# Shaping a nanobody interface against an HPt domain-containing protein

The starting design is a 125-residue nanobody that sets all three CDR loops against a largely helical surface of its target, an HPt domain-containing protein. Every structure described here, and every gain, loss or tie in binding, is estimated by computation rather than measured.

Target sequence: MIEPNLNYIEQLARGDDSIRQTLIQVIKDEFPDEKKEYFECLKTKNSEIIASNVHRIKHKFSILGLETSYNSAVKLEEVLRNNQSNQGLQEEFENTLAAITKYLKTI

Starting nanobody: QVQLQESGGGLVQAGGSLRLSCAASGGTSSLFAMGWFRQAPGKEREFVAASIVGTSFTYYADSVRGRFTISRDNAKNTVYLEMNSLKPEDTAVYYCAARYLGPNRLDTASDYDFWGQGTQVTVSS

Predicted structure:
């Protein structure tokens, strides 16, 4: 889908570089551990715990301008909270995690 | 549907501290941000602080930066405002507010979808 970007962060910051830098740094500090925890939680096969991880991570998708990926993550979260699975949604979510990982190295 | 209830206001001497609480109920799972605004008599409602749900990001008005701290307890769906080094000019009704994802800034009151009824904070000199 669309690539990660800073358009939404720029809107929130309104040209305030301190806000912009702080929000970028928060994402850089939190995302790697959240991604790692998601994959660790997959090993538990506990749909509710996995859903909680998806819930936390999905907000970073929207902040990085990935609205379509955010909407897919919402659907994945719902499936998991109903104790179900959806391989297509899970693959999309994990592809987005990889795209963000790569993107954060460039900024 | 989302309902917000503030508590913790009161009378305090200048230099003192208070902690405000805002409990959220209803369909809170879709909220993007929660924050605090305040309104002194005869003045416009002004932004105090906000946080983005699911992150550690916080943002403060210049007038309170360094003195106030916003935090969350996700298990209780509650946001807090810890107010230190209070000044008489902090006297106001403090409102909790919450919003969905949107294109605009965290400090713009018209972008907040839900509001509490307010709690009075009075700082005496």

Numbering is sequential along each chain and follows no antibody scheme. In CDR1, F32 rests against target Y8 and I63. In CDR2, I52 also meets target I63, S56 hydrogen-bonds to target E30, F57 covers target I19, T22 and L23, and Y59 leans on target I19. In CDR3, L101 lies against target Y8 and S62, the G102 backbone hydrogen-bonds to target Y8, and L106 contacts target L12. Binder R105 and D107 both meet target R14, the first as a like charge and the second through a salt bridge.

Each variant is made from, and compared with, the parent sequence, meaning the best design up to that point.

## Hydrophobic contacts and their neighbours

For the L106→G variant, predicted affinity declines. Glycine removes the CDR3 side chain that lay against target L12, and binder Y59 also loses its contact with target I19. The leucine probably both buries nonpolar surface and steadies the surrounding interface.

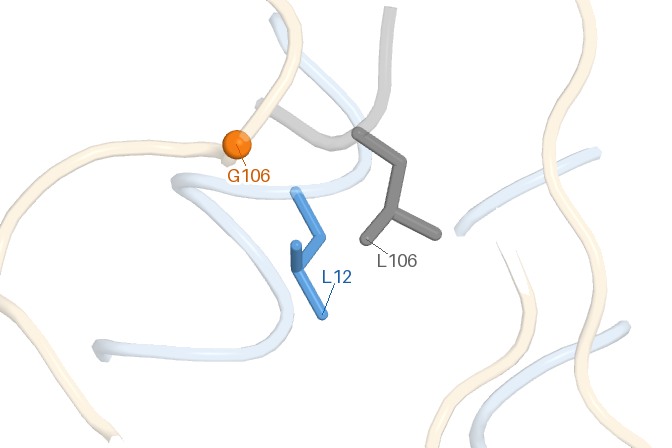
L106→G beside target L12, with the old side chain in gray, the new residue in orange and the target in blue. Only one of the repeated predictions is pictured each time, with dashes for its possible hydrogen bonds; only those that persist from model to model count as bonds in the text.

L31→H is a probable impairment, and a large one. In the parent sequence this CDR1 leucine only grazes target H59, yet with histidine the nanobody can no longer be placed reliably on the target. So faint a contact does not explain the size of the loss.

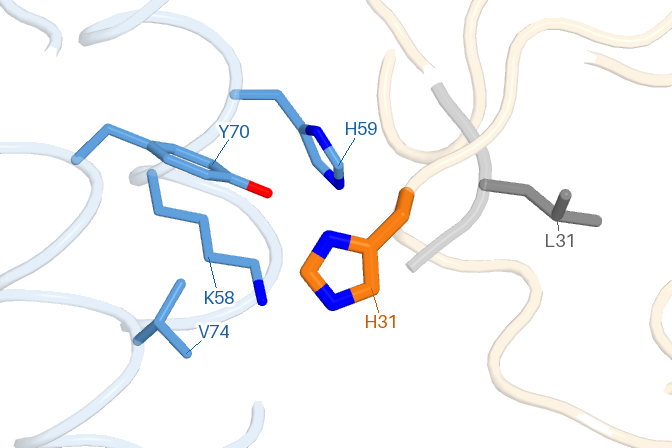
L31→H laid onto the parent pose, with target K58, H59, Y70 and V74.

The variant combining F57→A and D107→P is predicted to be a far worse binder than the parent sequence, and its pose is uncertain. Alanine removes the ring that covered target I19, T22 and L23, while proline gives up the salt bridge to target R14 and constrains the CDR3 backbone. Either mutation could be responsible.

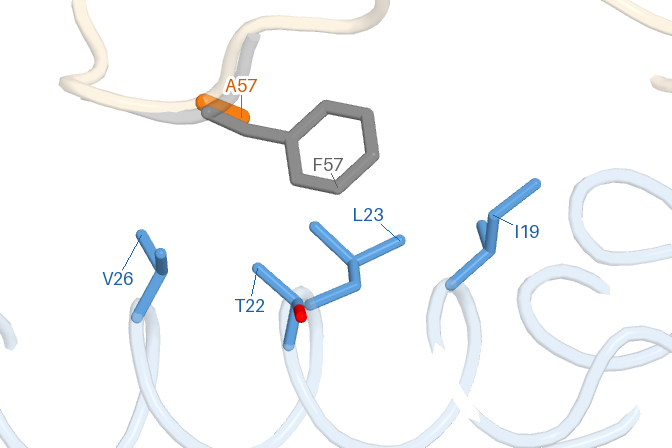
F57→A laid onto the parent pose, with target I19, T22, L23 and V26.

Modelled binding strength for the G54→I and R105→E variant is much lower than for the parent sequence. Binder G54, in CDR2, had only skimmed target E30, E34, R56, H59 and K60, and binder R105 lay against target R14. Glutamate might be expected to suit that arginine, but no dependable pose emerges. The branched isoleucine may fit poorly, although its effect cannot be separated from the charge reversal.

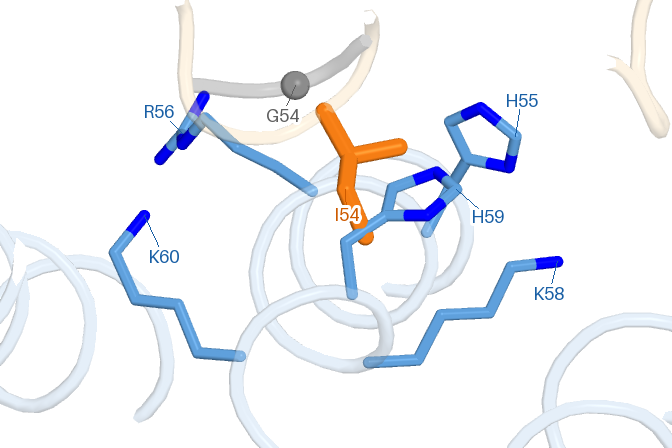
G54→I superimposed on the parent pose, with target H55, R56, K58, H59 and K60.

The F32→Y mutation badly hurts predicted binding. The phenylalanine sat against target Y8 and I63, and adding a single hydroxyl leaves the complex without a trustworthy arrangement. This suggests a snug nonpolar site with no room, or no hydrogen-bond partner, for the extra group.

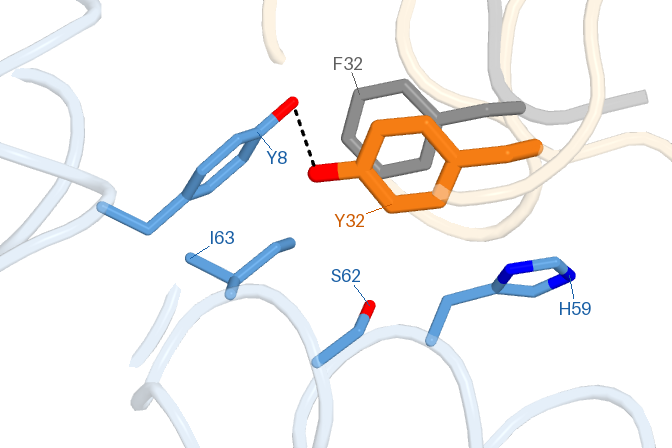
F32→Y among target Y8, H59, S62 and I63.

For the L31→N and V53→A variant, computed affinity falls. Both original side chains, one in CDR1 and one in CDR2, merely brush target H59, and the variant's placement is uncertain. They may help to support the loops, but their contacts offer little explanation.

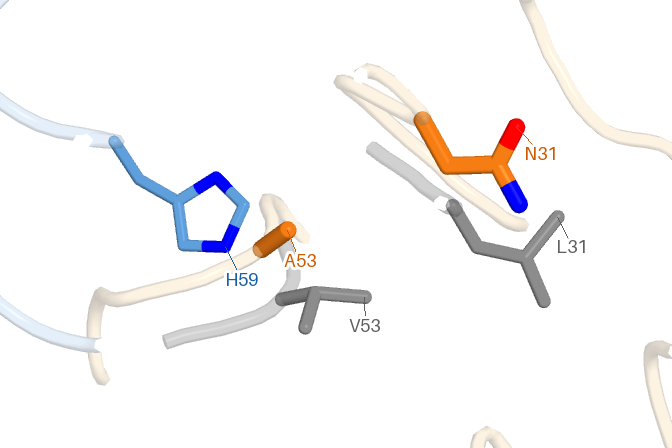
L31→N and V53→A near target H59.

## Around target R14, E30 and I63

S29→I together with R105→T is a probable wash, and the parent sequence is retained. Binder S29 had glancing contact with target H55 and K58, and binder R105 lay against target R14. Neither replacement keeps a steady contact, and the nanobody adopts a different pose, so the tie says little about either position in the original arrangement.

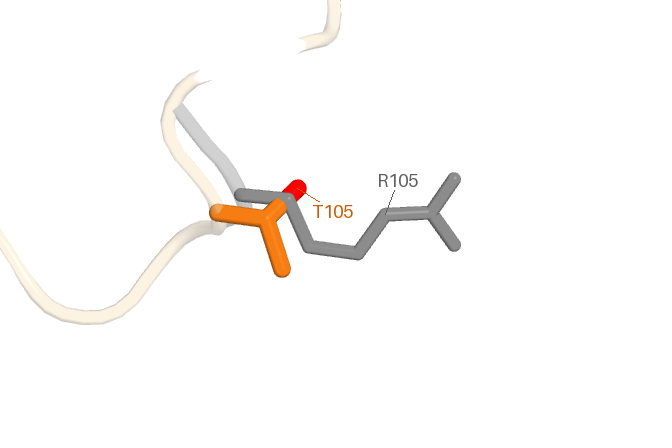
R105→T with the old binder laid onto the new pose and no target residue close enough to draw.

The S56→Y and D107→Y variant is expected to bind far more weakly than the parent sequence. It replaces both the serine that hydrogen-bonds to target E30 and the aspartate paired with target R14, and no convincing pose remains. A bulky ring may not fit where serine approaches the glutamate, though the two mutations are not tested apart.

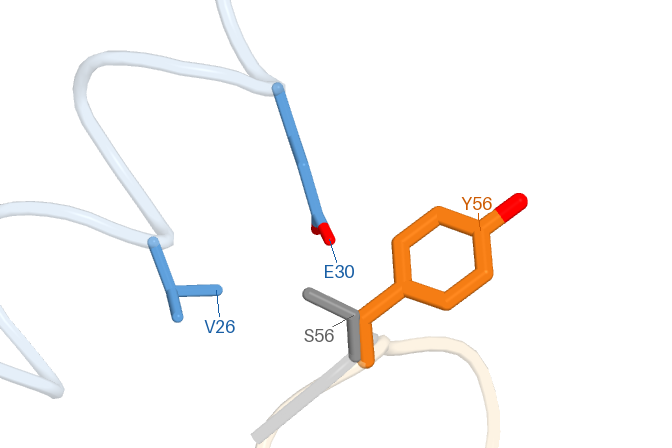
S56→Y laid onto the parent pose, with target V26 and E30.

Predicted binding strength for the F32→D variant is far below that of the parent sequence. A short, charged side chain replaces the ring against target Y8 and I63, and the binding mode becomes unclear. As with tyrosine, the likely difficulty is a polar group in nonpolar surroundings, here compounded by lost bulk.

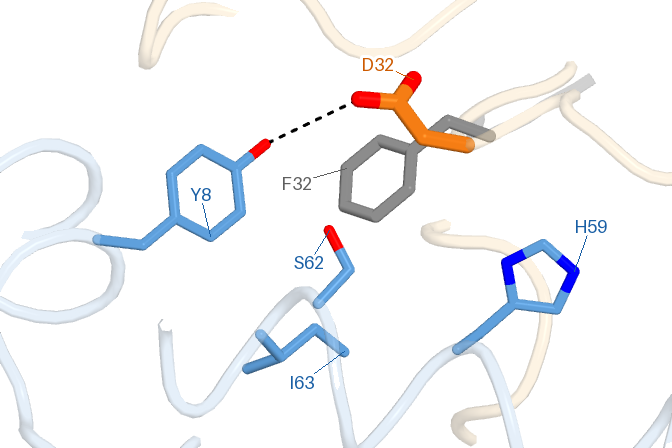
F32→D among target Y8, H59, S62 and I63.

Combining T55→L with D107→L hurts modelled binding. Binder T55 only skirted target V26, E30, K60 and I63, whereas leucine settles against target V26, I27 and I63. Binder L107 still touches target R14 but cannot form the salt bridge. The added nonpolar contact brings no net benefit, and the contacts do not show which mutation carries the cost.

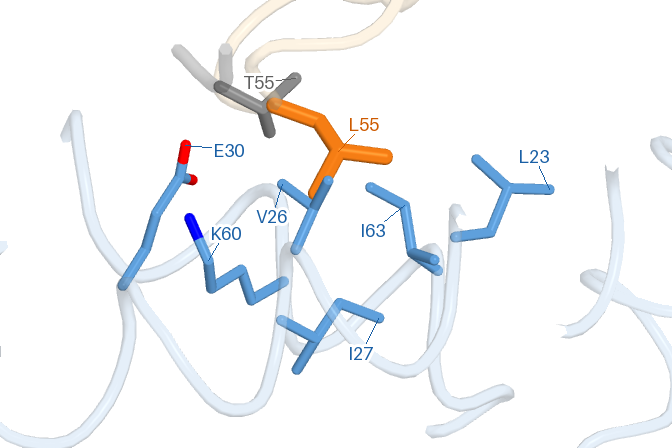
T55→L with target L23, V26, I27, E30, K60 and I63.

For the D107→V variant, predicted affinity improves, and this becomes the parent sequence. Valine gives up the salt bridge to target R14 and only grazes target I19, but contacts appear elsewhere. Binder F32 reaches target L12, binder Y59 hydrogen-bonds to target D16, and the backbones of binder L106 and target L12 form a hydrogen bond. An exposed salt bridge often contributes little, and replacing this one may let the loops seat more closely.

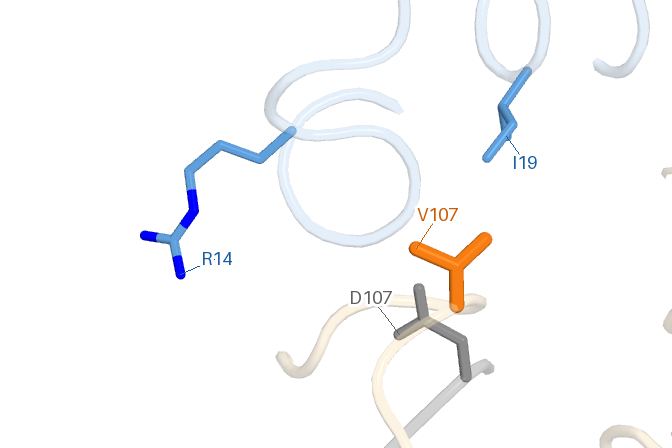
D107→V with target R14 and I19.

## The CDR2 and CDR3 loops along the helices

I52→F with P103→F is a probable impairment, and a severe one. In the new parent sequence, binder I52 rests on target L23, while binder P103 lightly touches target Y8 and Q11. The variant cannot be positioned with confidence. A ring at position 52 may crowd the interface, or losing proline may loosen CDR3.

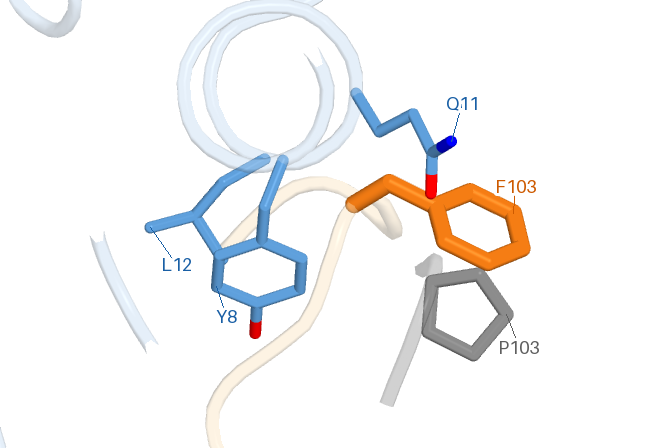
P103→F laid onto the parent pose, with target Y8, Q11 and L12.

The G102→T and L106→I variant is computed to be a worse binder than the parent sequence. Both positions keep their backbone hydrogen bonds, to target Y8 and L12 respectively, but isoleucine loses the side-chain packing that leucine made on target L12. As with L106→G, this points to the value of leucine's reach and shape, although the threonine may also contribute.

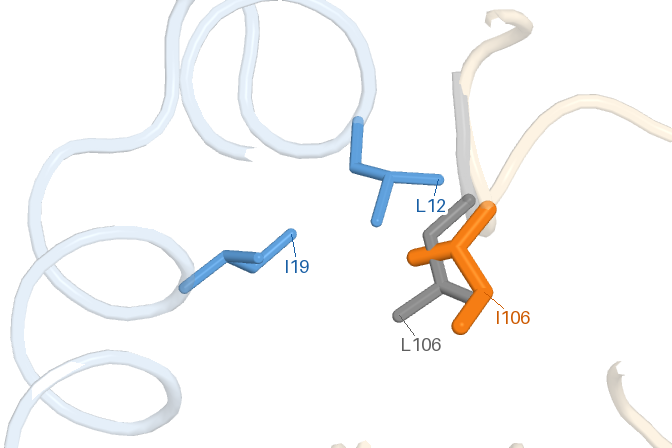
L106→I with target L12 and I19.

Modelled binding strength for the T55→R variant is much lower than for the parent sequence. The threonine sat at the edge of target V26, E30, K60 and I63. Arginine could in principle pair with target E30, but no reliable pose is found. Its length, or its charge near target K60, may be hard to accommodate.

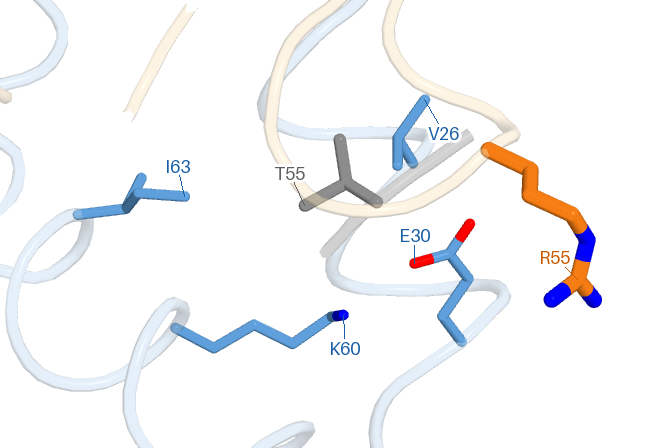
T55→R superimposed on the parent pose, with target V26, E30, K60 and I63.

Pairing F32→L with T55→W greatly hurts predicted binding. Leucine does not keep the phenylalanine's contacts with target Y8, L12 and I63, and tryptophan finds no steady partner. The pose shifts, separating binder I52 from target L23 and binder Y59 from target D16 and I19. Too little bulk at one position, too much at the other, or both could unseat the nanobody.

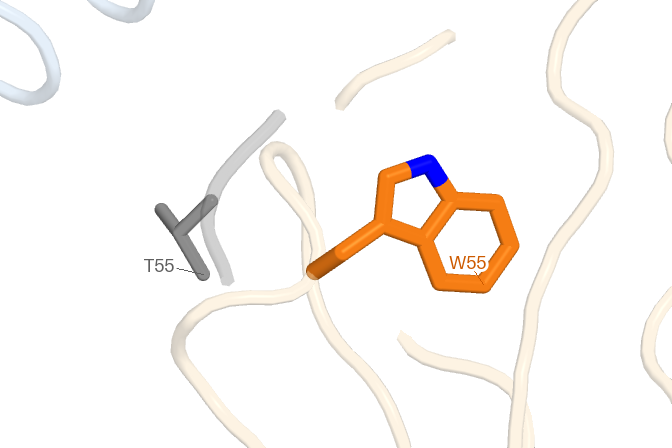
T55→W with the old binder laid onto the new pose and no target residue near enough to show.

For the G54→F and L101→Y variant, computed affinity improves, and both mutations join D107→V in the parent sequence. Where glycine hardly reached the target, F54 lies against target H55, R56 and H59, whose flat side-chain groups suit an aromatic partner. Binder Y101 keeps leucine's contacts with target Y8 and S62, extends to target E67 and hydrogen-bonds to the backbone of target S62. The backbone of binder P103 also gains a hydrogen bond to target R14. Both rings plausibly help, but neither can be credited alone.

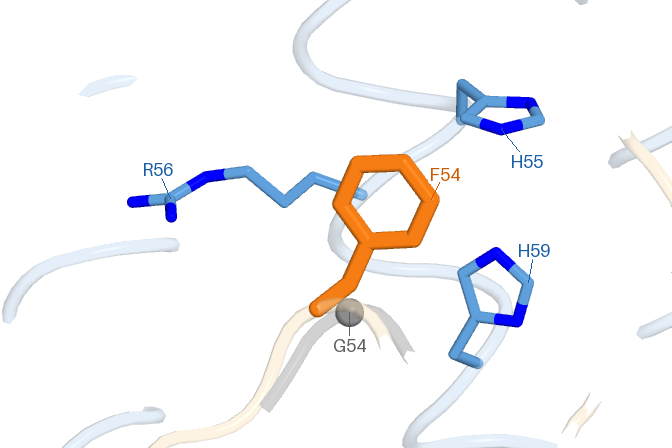
G54→F with target H55, R56 and H59.

T55→L with P103→F is a probable impairment, again a large one, and is not carried forward. Leucine turns threonine's light contacts into packing on target L23, V26 and I63, but binder I52 loses its own hold on target L23. Binder F103 meets target Y8, while the backbone hydrogen bond that proline made to target R14 disappears. The new contacts seem to come at the expense of more useful ones.

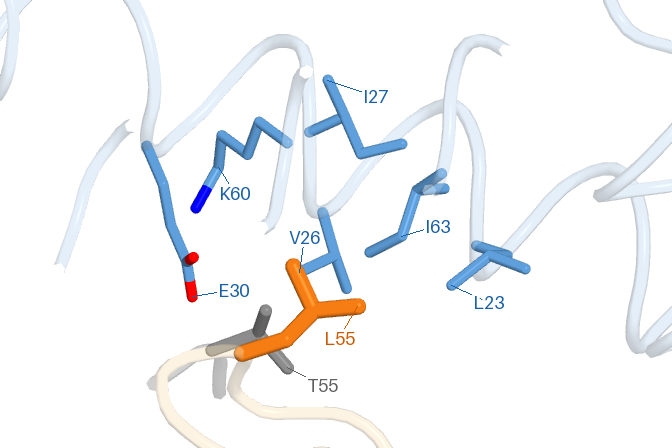
T55→L among target L23, V26, I27, E30, K60 and I63.

## The interface as a whole

The best design carries G54→F, L101→Y and D107→V. It is predicted to bind far better than the starting nanobody, and its interface is modelled with confidence.

Final nanobody: QVQLQESGGGLVQAGGSLRLSCAASGGTSSLFAMGWFRQAPGKEREFVAASIVFTSFTYYADSVRGRFTISRDNAKNTVYLEMNSLKPEDTAVYYCAARYYGPNRLVTASDYDFWGQGTQVTVSS

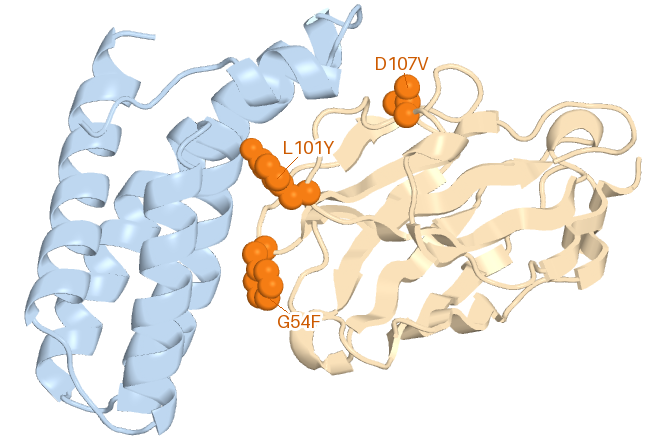
The final complex, with the target in pale blue, the binder in pale orange and the side chains that differ from the start as orange spheres.

The predictions favor a binder that covers the target's nonpolar helical surface with closely fitted side chains. These are phenylalanine at binder position 32 against target Y8, L12 and I63, isoleucine at 52 against target L23, phenylalanine at 57 across target I19, T22, L23 and V26, and leucine at 106 against target L12. They also favor, as a pair, phenylalanine at 54 beside target H55, R56 and H59 and tyrosine at 101 beside target Y8, S62 and E67.

The favored polar contacts are hydrogen bonds, from binder S56 to target E30, from binder Y59 to target D16, and from the CDR3 backbone at 102, 103 and 106 to target Y8, R14 and L12. At binder position 107, valine is preferred to a salt-bridging aspartate.

On the binder, the predictions argue against polar groups at 32, histidine at 31, arginine at 55 and glycine at 106. Less certainly, because these mutations appear only in pairs, they disfavor shrinking F57, replacing P103 with phenylalanine, and adding nonpolar or aromatic bulk at 52, 55 or 56. Larger side chains fare best where they reach unused target surface and leave the existing contacts intact.